# Fitting a nanobody to the strands of a Treponema dehydratase

A site made largely of β-strands, with serines, threonines and charged side chains on display, poses a problem of competition with water. A binder must replace the hydrogen bonds it displaces, and it has little hydrophobic surface to lean on. The target here is the 3-hydroxymyristoyl/3-hydroxydecanoyl-(acyl carrier protein) dehydratase of Treponema, and the binder is a 113-residue nanobody.

Target sequence: MIHGIGEEEVIEKSESSVSLRVKIPAESDYFDGHFPAFKLLPAVAQIDLLAHYAQKYFGLPLSTPSIKRFKFSGKILPDTVVIFSIHYDKEKGRVTFEVTDASDGKSYSSGGYSV

Starting nanobody: QVQLVESGGGLVQPGRSLRLSCAASGYTGSFVRVAWYRQAPGKQRELVASIFIDGSANYADSVKGRFTISRDNGKNTVYLQMNSLKPEDTAVYYCNVANTDYWGQGTQVTVSS

The two are predicted to dock like this:
């Protein structure tokens, strides 16, 4: 458990990719310091989770990468269930990811970085 | 709201080809993983092929060598080229993004002599 995020559910896993179902509970300390009526999961929290999952599932370093192509296309509210889709291209040393709404497919964020 | 629209299905004779398309609208992100599934009457939906943002692809054993999944650069459109079609390929075909619970209406493929 990191920052009050419970254990993720592995939906699909291979040597190069993983799809993870993750509930973002309202109790997460990622929401600390936010206006009570407008709590949103911050960009840095999504990067933190990505780095954690990349280490757990692919053995990559925990260091926070500089993501030049990180895109935010929607706000993640408390108690949202999301899918982290993570693909590791070992030959090129690249990780790509996307965070989507588990029920309606809305994209919340996406990006990539080199390892 | 994202809308996924499958198209390109139809009725064809065995041995013929079809090309399916999956187009997204209302979506501004990149699909890291897109896949085609199919569901025949009375059967569970099954994975046919998947493709990742880097172009790498995976296939079910039943379609390897006959089907090719591909994607259009810079567009949220994914294709399934289906060659050497068999009656066993008869199903409704669906695309799915990111392993979400969201499903469109699909496109019917019928292979019959």
């Amino acid at each position: 458990m990191i920052h009050g995020i419970g254990e993720e559910e592995v939906i699909e896993k291979s040597e190069s990719s993983v799809s993870l179902r993750v509930k973002i509970p309202a109790e997460s300390d990622y929401f600390d310091g936010h206006f009570p009526a407008f709590k949103l999961l911050p960009a840095v929290a999504q990067i933190d989770l990505l780095a954690h999952y990349a280490q757990k599932y692919f053995g990559l370093p925990l260091s926070t990468p500089s993501i030049k192509r990180f895109k935010f296309s929607g706000k993640i509210l408390p108690d949202t269930v999301v899918i982290f889709s993570i693909h590791y291209d070992k030959e090129k040393g690249r990780v790509t990811f996307e965070v989507t709404d588990a029920s309606d497919g809305k994209s919340y964020s996406s990006g990539g970085y080199s390892v | 709201q994202v809308q996924l629209v499958e198209s390109g299905g139809g009725l064809v004779q065995p041995g013929r080809s079809l090309r399916l398309s999956c187009a997204a609208s209302g979506y501004t992100g990149s699909f890291v993983r897109v896949a085609w599934y199919r569901q025949a009457p009375g059967k569970q939906r099954e994975l046919v092929a998947s493709i990742f943002i880097d172009g790498s692809a995976n296939y079910a054993d039943s379609v390897k060598g006959r089907f090719t999944i591909s994607r259009d650069n810079g567009k949220n459109t994914v294709y399934l080229q289906m060659n050497s079609l068999k009656p066993e390929d008869t199903a409704v075909y669906y695309c799915n993004v990111a392993n979400t619970d969201y499903w469109g209406q699909g496109t019917q493929v019928t292979v019959s002599s």

Structures and outcomes are computed, not measured, with each mutation judged by how a model rates the predicted interface. Numbering is sequential along each chain and follows no antibody scheme. Each step mutates the parent, meaning the best nanobody so far, and is compared with it.

## 1. V32→H

V32→H, in CDR1, is predicted to be helpful and is carried forward. Valine rests against target S85, F97 and E98. Histidine keeps those contacts, reaches target I86 and H87, and hydrogen-bonds to target S85 and T96. Binder S30 and F31 also gain bonds to target E98. Satisfying the strands' polar groups plausibly explains the gain.

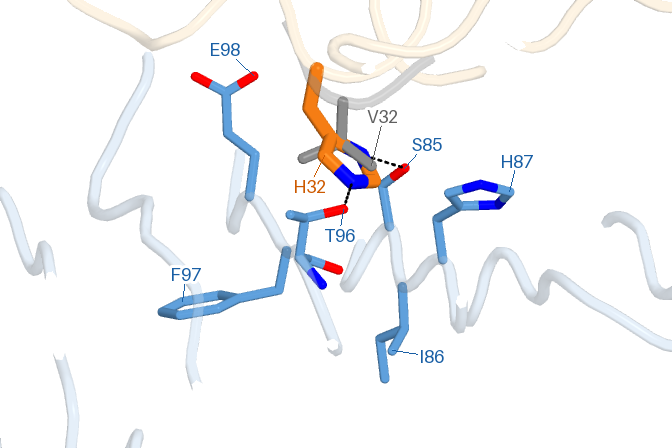
V32→H beside target S85, H87, T96 and E98, with the old side chain gray, the new one orange and target residues blue. These views use one predicted model apiece and draw its polar contacts as dashes; the description keeps to bonds found in a majority of the models.

## 2. A98→N

The CDR3 mutation A98→N is predicted to be harmful, so the parent stays. Alanine touches target T100, whereas asparagine hydrogen-bonds to target E98. Binder Y27 meanwhile loses its hold on target E98 and S107, suggesting that in this parent the new bond comes at the tyrosine's expense.

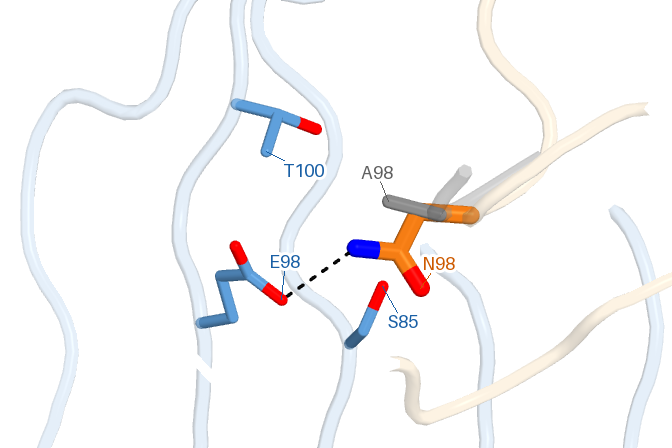
A98→N with target S85, E98 and T100.

## 3. F52→Q

In CDR2, F52→Q is predicted to be strongly harmful and is dropped. The phenyl ring lies against target S17 and H87. Glutamine still meets the histidine and bonds to the serine, but CDR1 loses hydrogen bonds to target E98 and S85. The ring may help seat the neighboring loop.

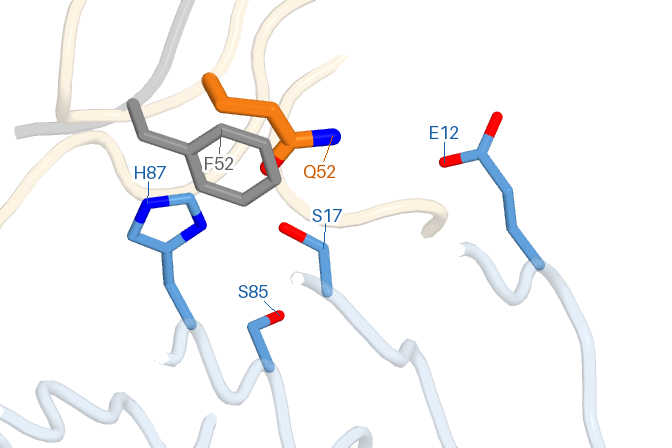
F52→Q near target E12, S17, S85 and H87.

## 4. G29→Y + S30→K + A98→W

Together, G29→Y + S30→K + A98→W are predicted to be very harmful and are discarded. In the parent, binder G29 grazes target E98 and S107, binder S30 bonds to target E98, and binder A98 touches target T100. The variant cannot be placed reliably. Crowding is plausible, but no single mutation can be blamed.

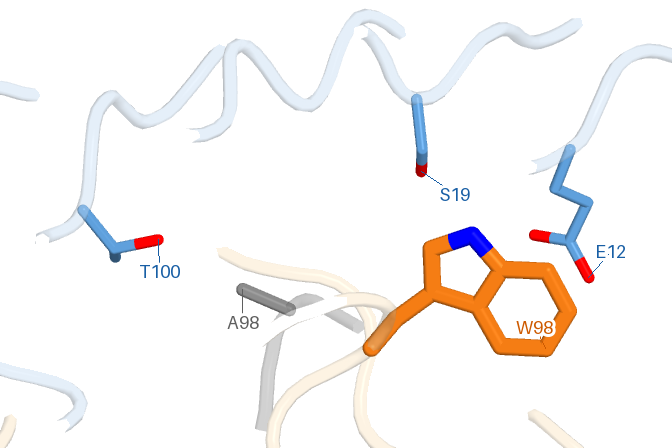
A98→W laid onto the parent's pose, with target E12, S19 and T100.

## 5. T28→V + S30→T + F31→P

The CDR1 set T28→V + S30→T + F31→P is predicted to be severely harmful and is not kept. The original residues make backbone hydrogen bonds to target K71 and E98. Valine instead leans on target K71 and S73, while threonine and proline only brush target E98. Losing that backbone bonding probably matters, whichever mutation causes it.

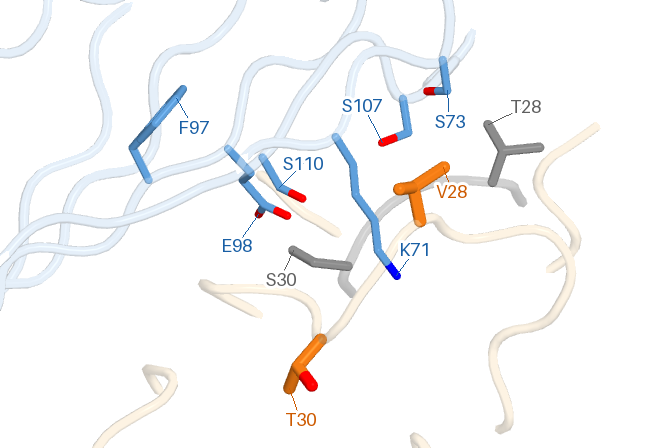
T28→V + S30→T near target K71, S73, E98 and S107.

## 6. Y27→N + H32→L + A98→Y

Y27→N + H32→L + A98→Y is predicted to be strongly harmful, leaving the parent unchanged. It removes the tyrosine that bonds to target E98 and the histidine that bonds to target S85 and T96, and adds bulk by target T100. No dependable complex emerges, so these effects cannot be separated.

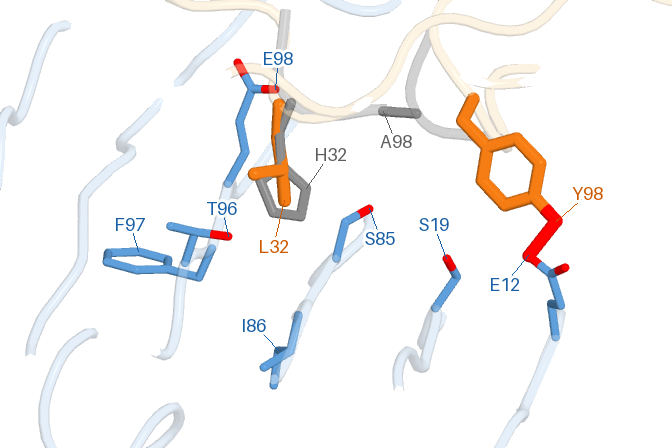
H32→L + A98→Y with target E12, S19, S85, T96 and E98.

## 7. F52→M

The single mutation F52→M is predicted to be very harmful, and phenylalanine stays. Methionine hardly reaches target S17 and H87, and CDR1 loses hydrogen bonds to target K71 and E98. Since glutamine also fares badly, the position seems to need the ring's flat shape as well as its hydrophobicity.

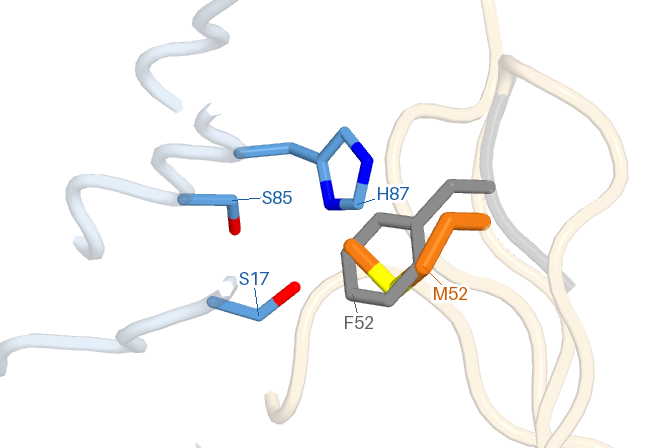
F52→M beside target S17, S85 and H87.

## 8. S30→L

S30→L is predicted to be severely harmful and is set aside. Serine bonds to target E98 through both backbone and hydroxyl, while leucine finds no lasting contact. Binder F31 and H32 also lose bonds, to target E98 and S85 respectively. A bulky side chain here may shift the loop off the strands.

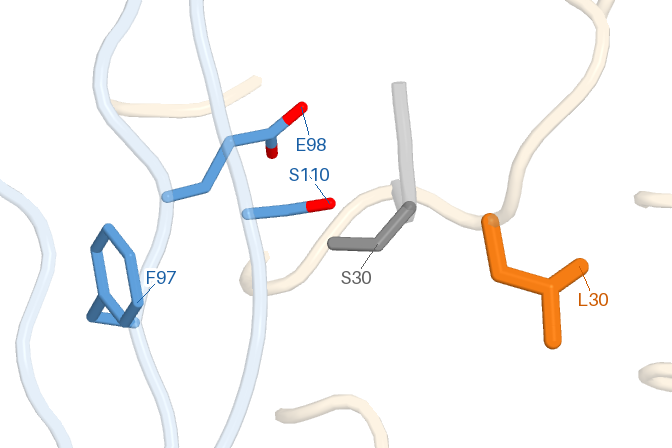
S30→L with target F97, E98 and S110.

## 9. H32→V + S56→R + A98→N

The combination H32→V + S56→R + A98→N is predicted to be helpful and becomes the parent. Valine gives up histidine's hydrogen bonds but still lies against target S85, T96, F97 and E98. In CDR2, a serine that only skims target H87 becomes an arginine paired with target D89. Binder N98 bonds to target E98 and contacts target S85 and T100, this time without dislodging binder Y27.

The new salt bridge is an appealing explanation, but S56→R is never tested alone. Earlier steps favor histidine at 32 and alanine at 98, so either arginine outweighs their loss or asparagine fits better alongside valine.

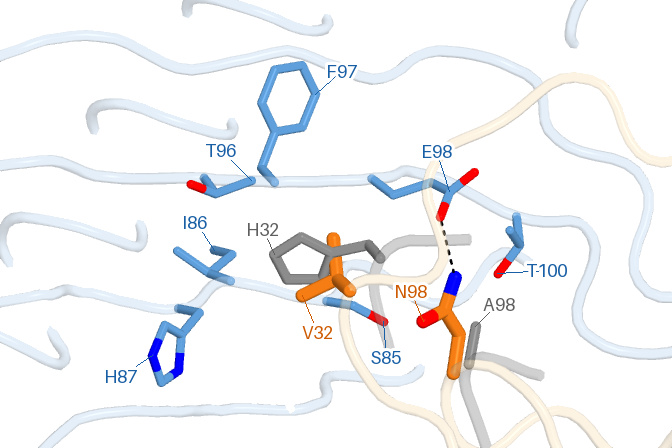
H32→V + A98→N among target S85, T96, F97, E98 and T100.

## 10. F31→Y + R33→T + Y102→R

F31→Y + R33→T + Y102→R is predicted to be strongly harmful and is dropped. In the parent, binder F31 scarcely meets the target, binder R33 forms a salt bridge with target E12, and binder Y102 rests on target D104. Losing the salt bridge may contribute, but the variant's placement is too uncertain to tell.

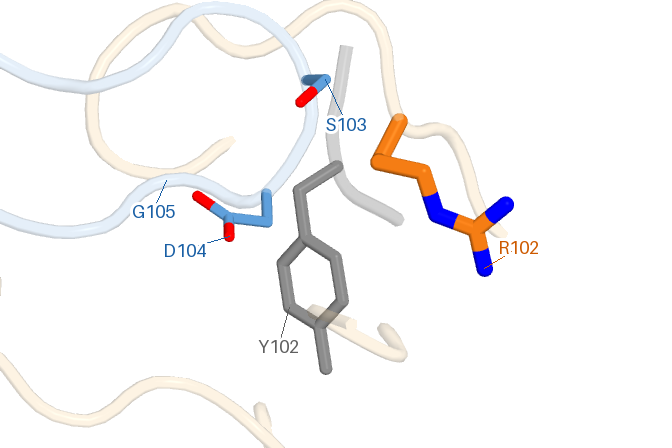
Y102→R near target S103, D104 and G105.

## 11. S30→K + F31→Y + D54→N

As a group, S30→K + F31→Y + D54→N are predicted to be harmful, and the parent stands. Asparagine replaces a like-charge approach to target D89 with a hydrogen bond, and tyrosine reaches target T100. Lysine, however, loses serine's backbone bond to target E98, a loss that may outweigh those apparent gains.

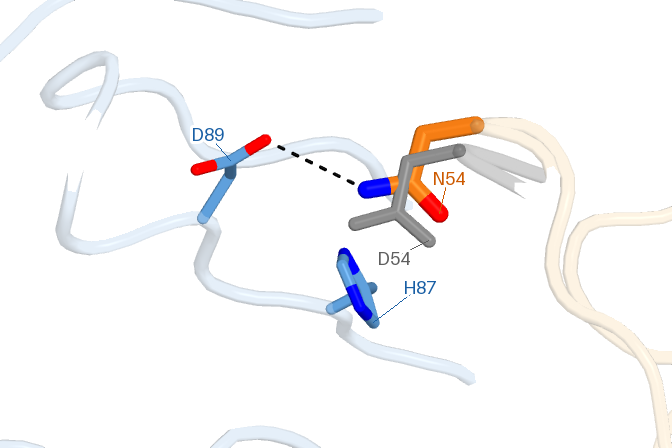
D54→N beside target H87 and D89.

## 12. V34→M

V34→M is predicted to be harmless, with essentially no change, and is not adopted. Neither side chain at this CDR1 position keeps in contact with the target. Gains elsewhere, such as binder Y27 bonding to target S107, may offset losses such as the backbone bond from binder S30 to target E98.

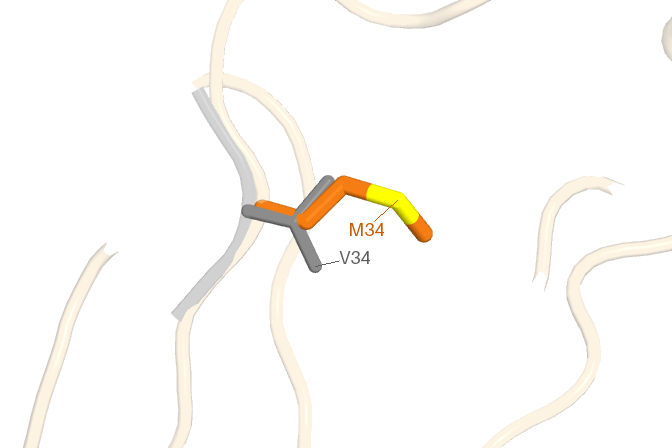
V34→M, with no target residue near enough to draw.

## 13. Y27→M + R33→L + F52→E

Combining Y27→M + R33→L + F52→E is predicted to be very harmful, and none is retained. The binder gives up a hydrogen bond to target E98, a salt bridge to target E12 and a ring against target S17 and H87. No trustworthy pose results, and any of these losses could contribute.

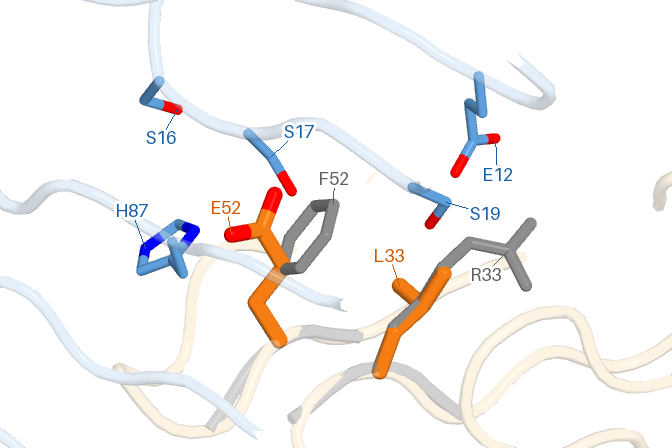
R33→L + F52→E laid onto the parent's pose, with target E12, S17, S19 and H87.

## 14. F52→L

On its own, F52→L is predicted to be severely harmful and is discarded. With leucine replacing the ring that meets target S17 and H87, the model cannot settle on a complex. Together with glutamine and methionine, this points to a need for aromatic shape, although no other ring is tested.

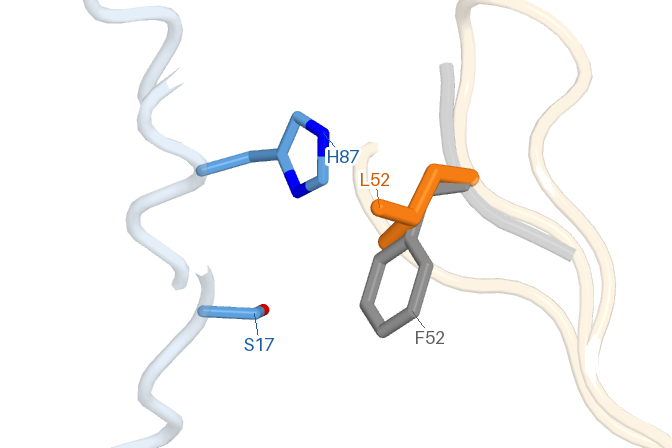
F52→L laid onto the parent's pose, beside target S17 and H87.

## 15. F31→G

In CDR1, F31→G is predicted to be helpful and joins the parent. Phenylalanine makes only glancing contact with target E98, whereas glycine forms a backbone hydrogen bond to it. Glycine's conformational freedom may let the loop approach more comfortably, at the cost of a ring that does little at the interface.

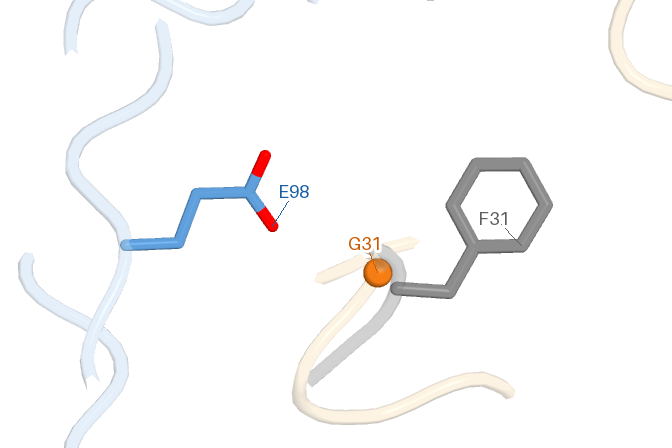
F31→G next to target E98.

## 16. N99→Y

The CDR3 mutation N99→Y is predicted to be harmful, so asparagine stays. Asparagine lies against target I11 and S19 and hydrogen-bonds to target E12 and S19. Tyrosine touches the same residues without those bonds, probably covering polar groups while leaving them unsatisfied.

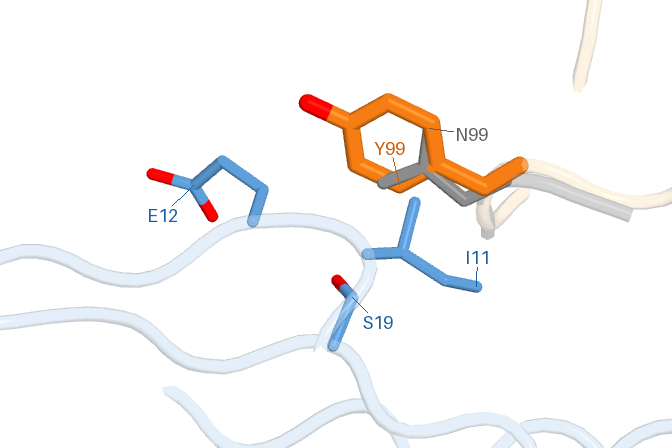
N99→Y with target I11, E12 and S19.

## 17. G29→Q

G29→Q is predicted to be harmful and is not kept. Both residues merely graze target E98 and S107, so their own contacts do not explain the result. Nearby binder Y27 loses its contacts with target E98 and T100, which suggests an indirect effect on the shape of CDR1.

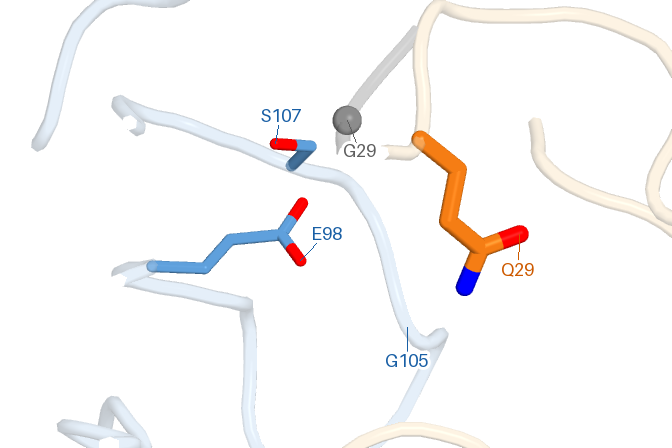
G29→Q near target E98, G105 and S107.

## The resulting design and what the target wants

The best design comes from step 15. It carries F31→G + S56→R + A98→N, with position 32 back at valine, and its confidently predicted interface is rated far above that of the starting nanobody.

Final nanobody: QVQLVESGGGLVQPGRSLRLSCAASGYTGSGVRVAWYRQAPGKQRELVASIFIDGRANYADSVKGRFTISRDNGKNTVYLQMNSLKPEDTAVYYCNVNNTDYWGQGTQVTVSS

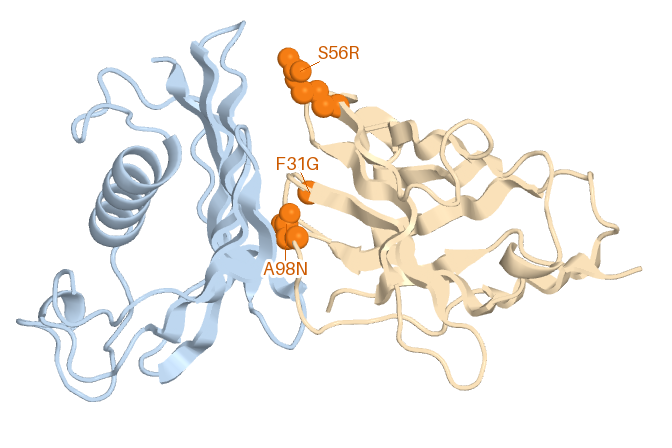
The whole final complex, with the target pale blue, the binder pale orange and side chains that differ from the start as orange spheres.

The predictions favor a binder that surrounds target E98 with hydrogen bonds, from the side chains of binder Y27 and N98 and the backbone of binder S30 and G31. Small residues at binder positions 29 to 31 appear to support this arrangement. Position 32 lies against the strands as either valine or histidine, and asparagine at 98 features in an improvement only alongside binder V32 and R56.

The clearest side-chain preference is for phenylalanine at binder position 52, against target S17 and H87. At binder position 99, hydrogen-bonding asparagine is preferred to tyrosine. The favored design also matches charges, pairing binder R33 with target E12, binder R56 with target D89 and E91, and binder D101 with target R21, though no step isolates these salt bridges.

The predictions argue against replacing the ring at binder position 52 with a non-aromatic side chain, adding bulk at 29 or 30, and trading hydrogen bonds for packing alone at 99.